Student: How does a binder grip a surface where exposed hydrophobic side chains lie among charged ones, beside a strand whose backbone offers hydrogen bonds? That is the problem at this site on the YxiE-like universal stress protein from Haliotis.

The target sequence is: MSKVLGVAVDGSDISNAAFEYALESLYKPGDTVVVIHVAEYHISIPAVGSSEVDKLCEEMKKRDEEISALTATYTNALRQKSISGKAVRPTGGKPGEVIVKTCKEEGISHIVMGTRGLGAFQRAILGSVSQYVLNHSSIPVTIIPKKA

The starting minibinder, 93 residues long, is: SVKEYPDTMTKSELKILEDFYEKLKKGEYKEEDYKVAKELFELVKKKAKFLTPYVKIGEEILEILHKNASLEEQNEVLEKYFKFLVDMNRKAQ

Predicted structure:
């Protein structure tokens, strides 16, 4: 039975390892892959004059291009392997909450992610995002550690 | 097949956004359009979810303008902002 395999990514080596593991070890022909990226947006609104809004819109466009380039690395890898899928950039809360919600909305039946990278403390074995997903997921979760 | 933007507006939904942008290009923003702009922001968040962080910035801009600016100033700023939203949605097509 075909499944929808989710992978949370942020461009870090850990999340890239999770992506590679999902494709090499969990993916089966006929599956689809949903790549999830929860981007951070640090854009402030100092003033709302016409020239300030022009600059703001250019900053937002540049940020979107960066996020799109990041997600394109994963979608291009899917295309090269002839894997059906998509990238999604969900919002509306803290990253862990958004990932869990996205799994339900996209019909993801198995979520793969790294141990850290999405807001993790340096000394924690699991980042706060990974801990949240493990604690709140109603589907199987595969957590990929740093390469041994 | 691989999709880059799986949550995007339909052509008919985008036309609604484009029509409002065309109104702004003509300088025709009126007091009643504040509510229309808010409704359009909600439509974009629902149908092009990847734009939600940008739309939230636009909602804040709209509130500041509504409280502090003339209709002409609101039109000038909102024209630039809605151009950005239209451009982003066209790119996602």
């Amino acid at each position: 039975m075909s499944k929808v395999l989710g992978v949370a990514v942020d461009g870090s080596d850990i999340s890239n390892a999770a992506f590679e593991y999902a494709l090499e070890s969990l993916y089966k022909p006929g599956d689809t892959v949903v790549v999830i990226h929860v981007a951070e947006y640090h854009i402030s609104i100092p003033a709302v004059g016409s020239s300030e809004v022009d600059k703001l819109c250019e900053e937002m466009k540049k940020r979107d291009e960066e996020i799109s380039a990041l997600t394109a690395t994963y979608t291009n890898a899917l295309r090269q392997k002839s894997i059906s899928g998509k990238a999604v950039r969900p919002t509306g809360g803290k990253p862990g909450e958004v990932i869990v919600k996205t799994c339900k909305e996209e019909g993801i039946s198995h979520i793969v992610m790294g141990t850290r990278g999405l807001g993790a403390f340096q000394r924690a074995i699991l980042g706060s995002v990974s801990q949240y997903v493990l604690n709140h997921s109603s589907i199987p979760v595969t957590i990929i550690p740093k390469k041994a | 097949s691989v999709k880059e933007y799986p949550d995007t507006m339909t052509k008919s939904e985008l036309k609604i956004l484009e029509d409002f942008y065309e109104k702004l290009k003509k300088g025709e923003y009126k007091e009643e359009d504040y509510k229309v702009a808010k409704e359009l922001f909600e439509l974009v968040k629902k149908k092009a979810k990847f734009l939600t962080p940008y739309v939230k910035i636009g909602e804040e801009i709209l509130e500041i303008l509504h409280k502090n600016a003339s209709l002409e100033e609101q039109n000038e700023v909102l024209e630039k902002y809605f151009k950005f939203l239209v451009d982003m949605n066209r790119k996602a097509q």

Tutor: It has to cover the greasy patches while giving polar groups partners. Here the binder's N-terminal segment pairs with the target strand at Gly85 and Ala87, while its third and fourth helices cover a loop and helix spanning target Tyr41 to Asp64. All structures and effects on binding we discuss are computed, not measured. Each variant is compared with the working design, the best so far.

Student: What happens on changing binder valine 2 to glutamate, proline 6 to glutamine, proline 53 to methionine and tyrosine 54 to lysine?

Tutor: There is a large predicted loss, and no reliable bound arrangement emerges. Originally, Val2 rests against target Thr75, Leu78 and Arg79, Pro6 against Lys86, Pro53 against Tyr41 and Thr91, and Tyr54 against Tyr41, Met60 and Asp64. Putting charges into packed positions may be costly, but no single change can be blamed.

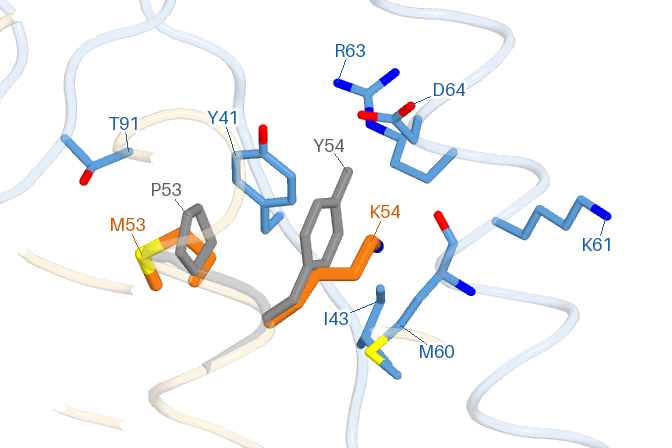
Tyrosine 54 to lysine and proline 53 to methionine are overlaid on the earlier pose near target Tyr41, Met60 and Thr91, with old side chains gray, new ones orange and target residues blue. Throughout, dashed lines are the polar contacts of just the one model drawn; a bond that most other predictions lack is treated as absent in the text.

Student: And proline 6 to methionine alone?

Tutor: That is predicted to weaken binding greatly. Proline touches target Lys86 and restricts the backbone, but the methionine variant cannot be placed with confidence, so the contacts leave the cause open.

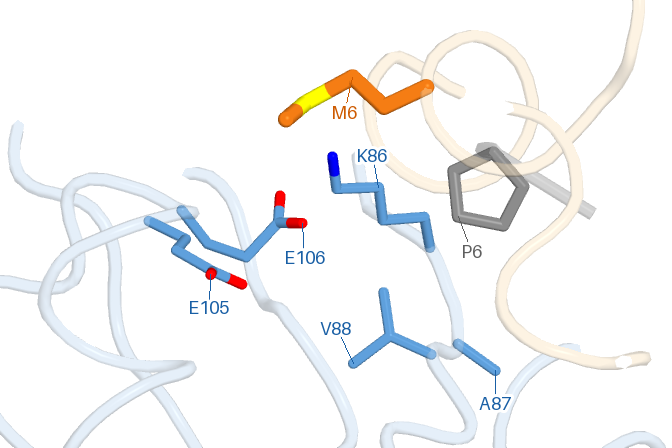
Proline 6 to methionine is overlaid on the earlier pose near target Lys86, Val88 and Glu106.

Student: What about tyrosine 54 to aspartate?

Tutor: This variant is expected to be a far weaker binder, with no dependable pose. On helix 3, the tyrosine lies against target Tyr41 and Met60 and hydrogen bonds to Asp64. Aspartate removes the ring and would bring a negative charge toward that carboxylate, probably spoiling both kinds of interaction.

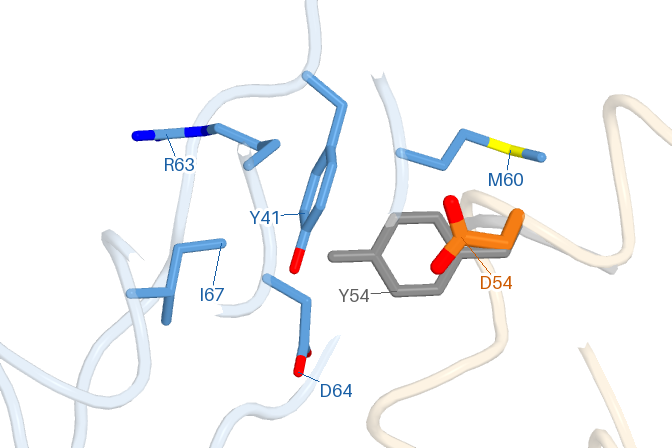
Tyrosine 54 to aspartate is overlaid on the earlier pose near target Tyr41, Met60 and Asp64.

Student: Suppose we change valine 2 to isoleucine, glutamate 4 to phenylalanine, valine 77 to leucine and phenylalanine 84 to arginine?

Tutor: Predicted binding is much weaker, and the binder's placement becomes uncertain. Phenylalanine cannot reproduce Glu4's hydrogen bond to target Thr75 or its salt bridge with Arg79. On helix 4, Val77 fits against target Gly49 and Val53, and Phe84 covers Cys57, Met60 and Lys61. Crowding or misplaced charge could each contribute.

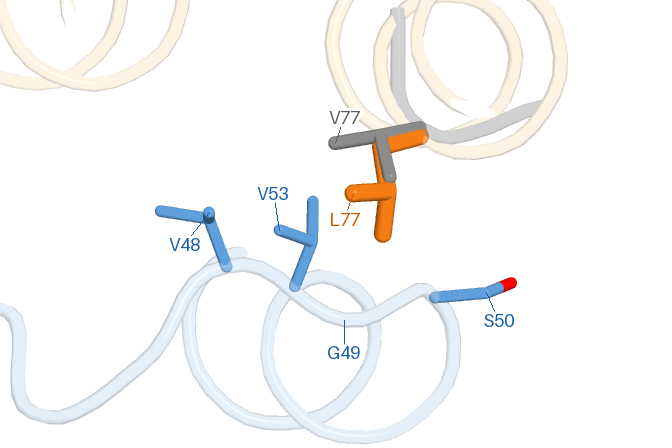
Valine 77 to leucine is overlaid on the earlier pose near target Gly49, Ser50 and Val53.

Student: How does isoleucine 57 to phenylalanine fare?

Tutor: It is predicted to impair binding severely. Ile57, on helix 3, nestles among target Ile43, Ile45 and Met60, whereas the variant has no convincing fit. Both side chains are hydrophobic, so the ring's size and shape are the likely trouble.

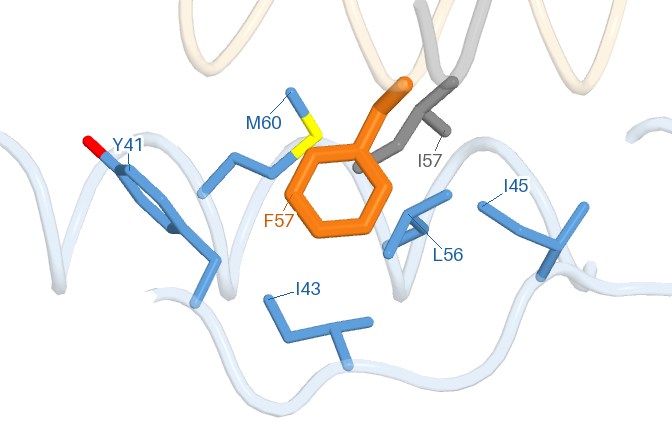
Isoleucine 57 to phenylalanine is shown with target Ile43, Ile45, Leu56 and Met60.

Student: And phenylalanine 84 to isoleucine?

Tutor: That brings a large predicted loss, with no trustworthy pose. A shorter, branched side chain probably cannot span target Cys57, Met60 and Lys61 as the flat ring does. The starting sequence remains the working design.

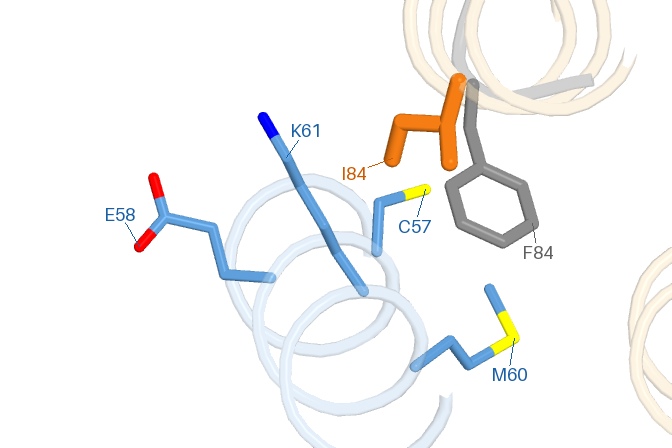
Phenylalanine 84 to isoleucine is overlaid on the earlier pose near target Cys57, Met60 and Lys61.

Student: What does tyrosine 5 to arginine do?

Tutor: It is predicted to improve binding, and it enters the working design. The contacts do not explain why. Tyrosine's hydrogen bond to target Ser68 disappears, arginine finds no lasting partner, and binder Lys80 loses its contact with Ser50 and its salt bridge with Asp54.

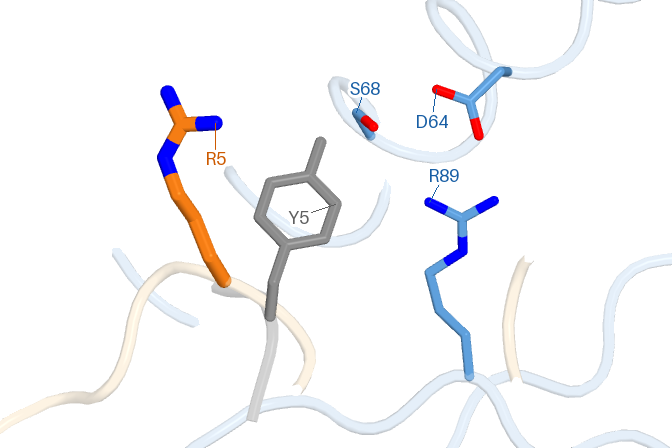
Tyrosine 5 to arginine is shown with target Asp64, Ser68 and Arg89.

Student: What about proline 6 to aspartate?

Tutor: Predicted binding is stronger, so Asp6 is carried forward. In the current working design, proline no longer has a consistent target contact, while aspartate lies against target Val88. That contact may help, although the nearby negative charge of target Glu106 makes this an incomplete explanation. Evidently the proline ring is dispensable here.

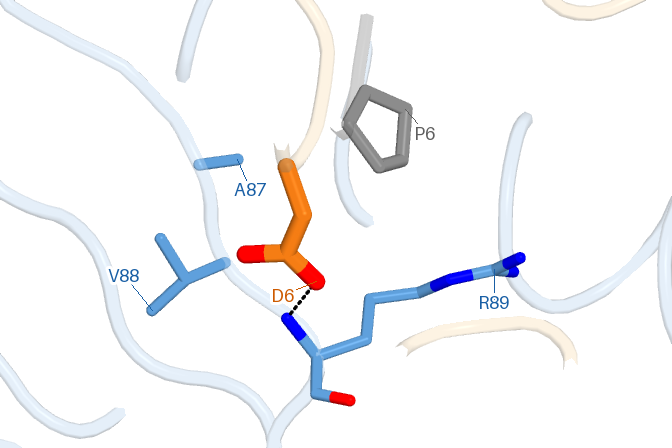
Proline 6 to aspartate is shown with target Ala87, Val88 and Arg89.

Student: And methionine 88 to leucine?

Tutor: It is predicted to weaken binding sharply, leaving no credible bound arrangement. Met88, on helix 4, leans on target Asp64. Its slender, flexible chain may fit where leucine's fork cannot.

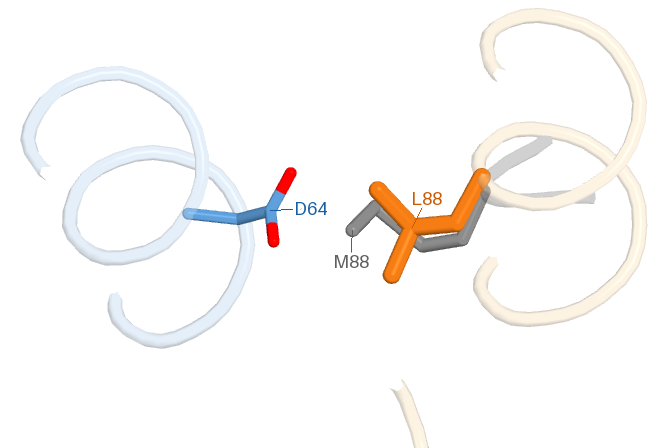
Methionine 88 to leucine is overlaid on the earlier pose beside target Asp64.

Student: What follows from lysine 49 to arginine?

Tutor: Predicted binding is about the same, and the working design keeps lysine. On helix 3, lysine only grazes target Thr91, while arginine forms a salt bridge with Glu105. The new attraction may merely repay the cost of drawing both charges away from water.

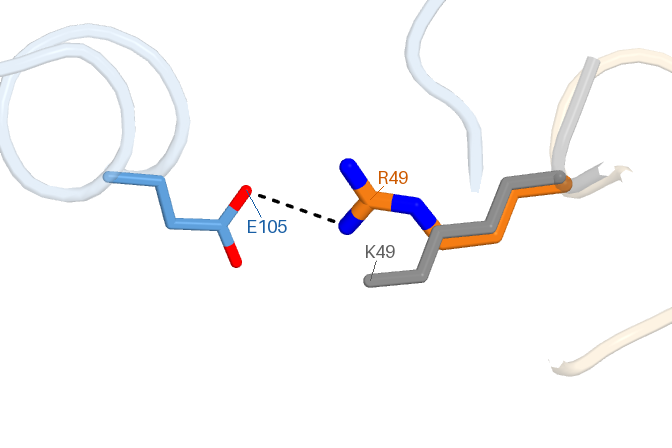
Lysine 49 to arginine is shown with target Glu105.

Student: Consider valine 2 to serine, tyrosine 54 to lysine, isoleucine 57 to threonine and phenylalanine 84 to arginine.

Tutor: This is expected to be a much weaker binder, and its position on the target is unresolved. Val2 normally meets target Leu78, while Tyr54, Ile57 and Phe84 surround target Met60. Polar or charged replacements plausibly strip away that hydrophobic cover, though their separate effects are unknown.

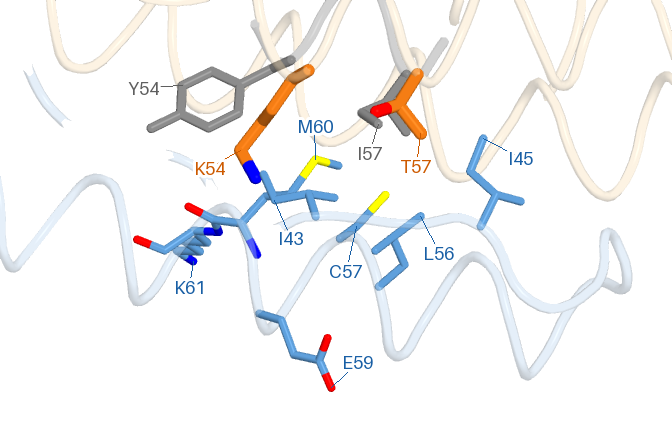
Tyrosine 54 to lysine and isoleucine 57 to threonine are overlaid on the earlier pose near target Ile43, Ile45 and Met60.

Student: What about arginine 5 to tyrosine, lysine 49 to arginine, isoleucine 64 to lysine and asparagine 89 to leucine?

Tutor: Together they are predicted to strengthen binding, and all are kept. Binder Arg5 by now sits near target Arg89, so restoring tyrosine, which just brushes Ser68 and Arg89, may relieve repulsion. Arg49 again pairs with target Glu105. Lys64 preserves isoleucine's contact with target Val48, presumably through its hydrocarbon stem, and binder position 89 has no persistent contact either way. Meanwhile, binder Glu4 trades its salt bridge with Arg79 for a hydrogen bond to Thr71. The credit belongs to the combination, since Arg49 alone makes little difference and the others are not isolated here.

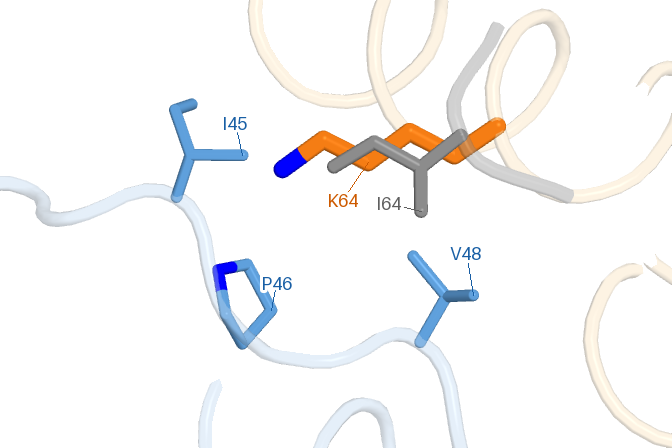
Isoleucine 64 to lysine is shown with target Ile45, Pro46 and Val48.

Student: And serine 1 to asparagine?

Tutor: Predicted binding is essentially unchanged, so serine stays. The backbone hydrogen bond to target Ser84 goes, but the main-chain pairing with Gly85 persists, which may be why the swap is tolerated.

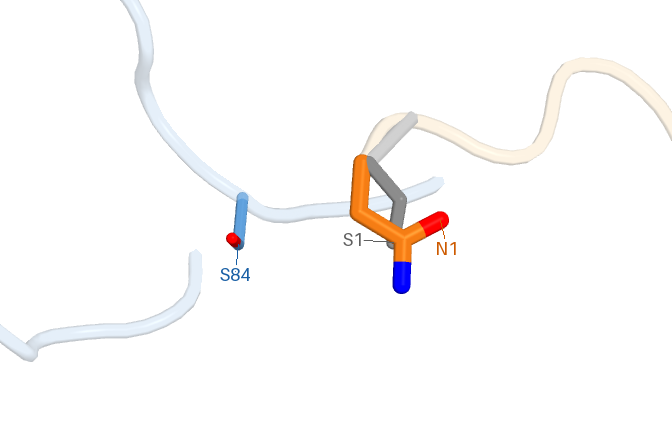
Serine 1 to asparagine is shown with target Ser84.

Student: Suppose we change aspartate 6 to tyrosine, lysine 64 to valine, lysine 80 to histidine and phenylalanine 84 to valine?

Tutor: The predicted loss is large, with no reliable structure of the complex. The changes disturb Asp6 against target Val88, Lys64 against Val48, Lys80 against Ser50 and Asp54, and the ring over Met60. Losing Phe84 is a reasonable suspect, given the isoleucine result, but the others may contribute.

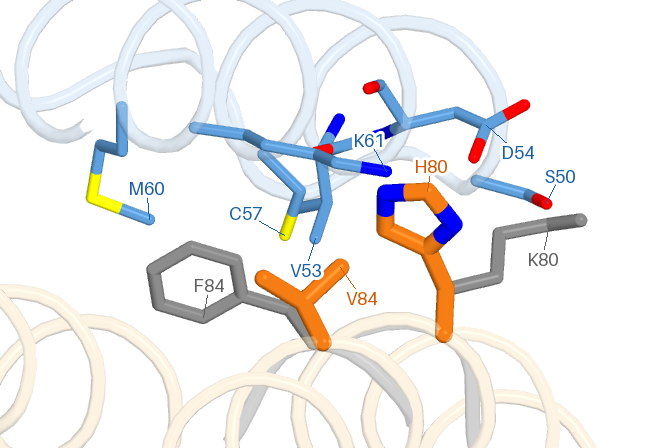
Phenylalanine 84 to valine and lysine 80 to histidine are overlaid on the earlier pose near target Ser50, Asp54, Cys57 and Met60.

Student: How about glutamate 4 to glutamine, phenylalanine 50 to glutamate, lysine 64 to arginine and glutamate 76 to alanine?

Tutor: That set is predicted to impair binding. Glu50 stays against target Arg89 and gains a hydrogen bond to its backbone, and Arg64 gains one to the backbone of Pro46. However, Ala76 scarcely reaches target Ser50, and Gln4 loses glutamate's hold on Thr71, Ala72 and Thr75. Binder Ser1 also lets go of Gly85, and Val2 of Thr75 and Leu78. A loosened N-terminal segment seems to outweigh the new bonds.

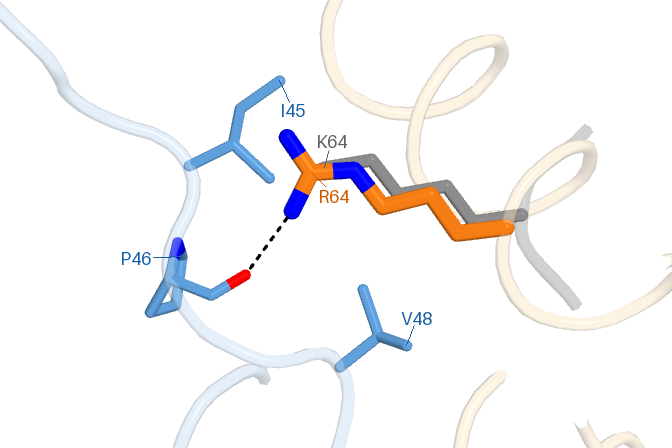
Lysine 64 to arginine is shown with target Ile45, Pro46 and Val48.

Student: What does phenylalanine 84 to valine do alone?

Tutor: Predicted binding is weaker. Valine still touches target Cys57 but falls short of Met60 and Lys61. Nearby contacts shift too, with binder Tyr54 bonding to the backbone of target Asp64 instead of its side chain. As with isoleucine, the ring's reach appears to be missed.

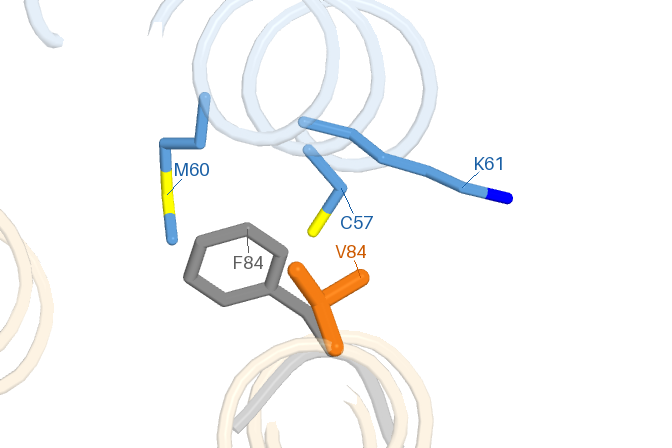
Phenylalanine 84 to valine is shown with target Cys57, Met60 and Lys61.

Student: And aspartate 6 to alanine, tyrosine 54 to phenylalanine, leucine 65 to tryptophan and phenylalanine 84 to leucine?

Tutor: This variant is expected to be a far weaker binder, and it sits differently on the target. Ala6 and Trp65 lose the contacts with target Val88 and Val48, respectively, and Leu84 merely skims Val53. Phe54 meets target Ile45 and Met60 but lacks the hydroxyl that bonds to Asp64. With the whole pose altered, the causes cannot be separated.

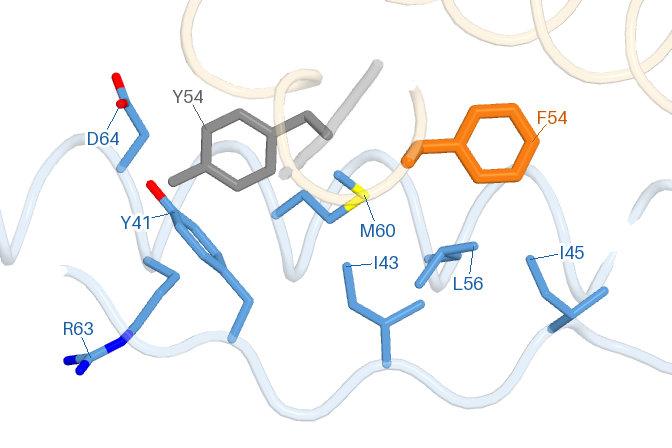
Tyrosine 54 to phenylalanine is shown with target Tyr41, Ile45, Met60 and Asp64.

Student: What about valine 2 to alanine?

Tutor: It gives a predicted loss. Alanine retains contact with target Thr75 and Leu78 and the backbone hydrogen bond to Arg79, but no longer packs against that arginine. Binder Lys3 also slips off Lys86, and Glu4 loses its hydrogen bonds to Thr71 and Thr75. Valine's bulk probably helps seat its neighbors.

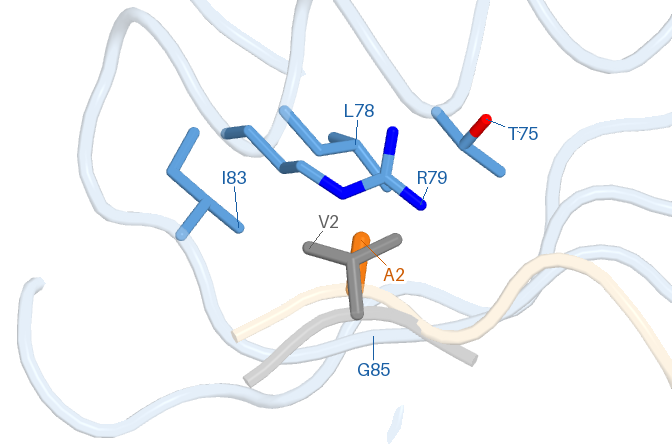
Valine 2 to alanine is shown with target Thr75, Leu78 and Arg79.

Student: Which design is best overall?

Tutor: It is the one carrying proline 6 to aspartate, lysine 49 to arginine, isoleucine 64 to lysine and asparagine 89 to leucine, with Tyr5 restored. It is expected to be a much stronger binder than the start, and its interface is confidently predicted.

Its sequence is: SVKEYDDTMTKSELKILEDFYEKLKKGEYKEEDYKVAKELFELVKKKARFLTPYVKIGEEILEKLHKNASLEEQNEVLEKYFKFLVDMLRKAQ

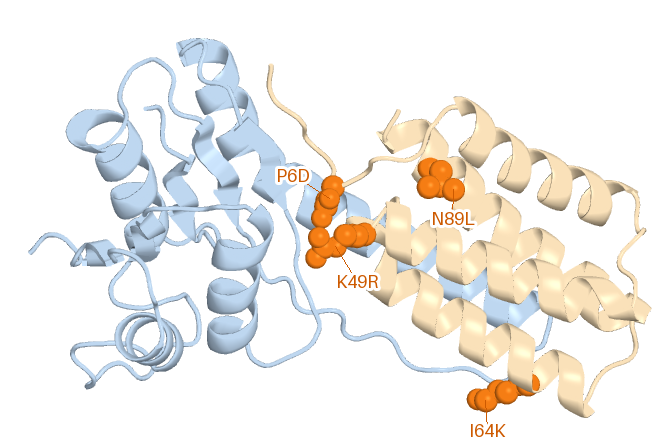
The whole final complex is shown with the target pale blue, the binder pale orange and side chains that differ from the start as orange spheres.

Student: So what does this target want from a binder?

Tutor: The predictions favor closely fitted hydrophobic side chains around target Met60 and Asp64. That means tyrosine at binder position 54 for its ring and hydroxyl, isoleucine at 57, a broad aromatic ring at 84 and flexible methionine at 88. They also favor an N-terminal segment paired with the target strand, with valine at 2 for packing, glutamate at 4 for hydrogen bonding and aspartate at 6 beside target Val88. Arg49 and Lys64 suit the interface, though their predicted benefit appears only within a combination.

The predictions argue against putting charge into the hydrophobic center, shrinking Val2 or Phe84, and treating hydrophobic residues as interchangeable. They favor preserving that fit over simply adding salt bridges or hydrogen bonds.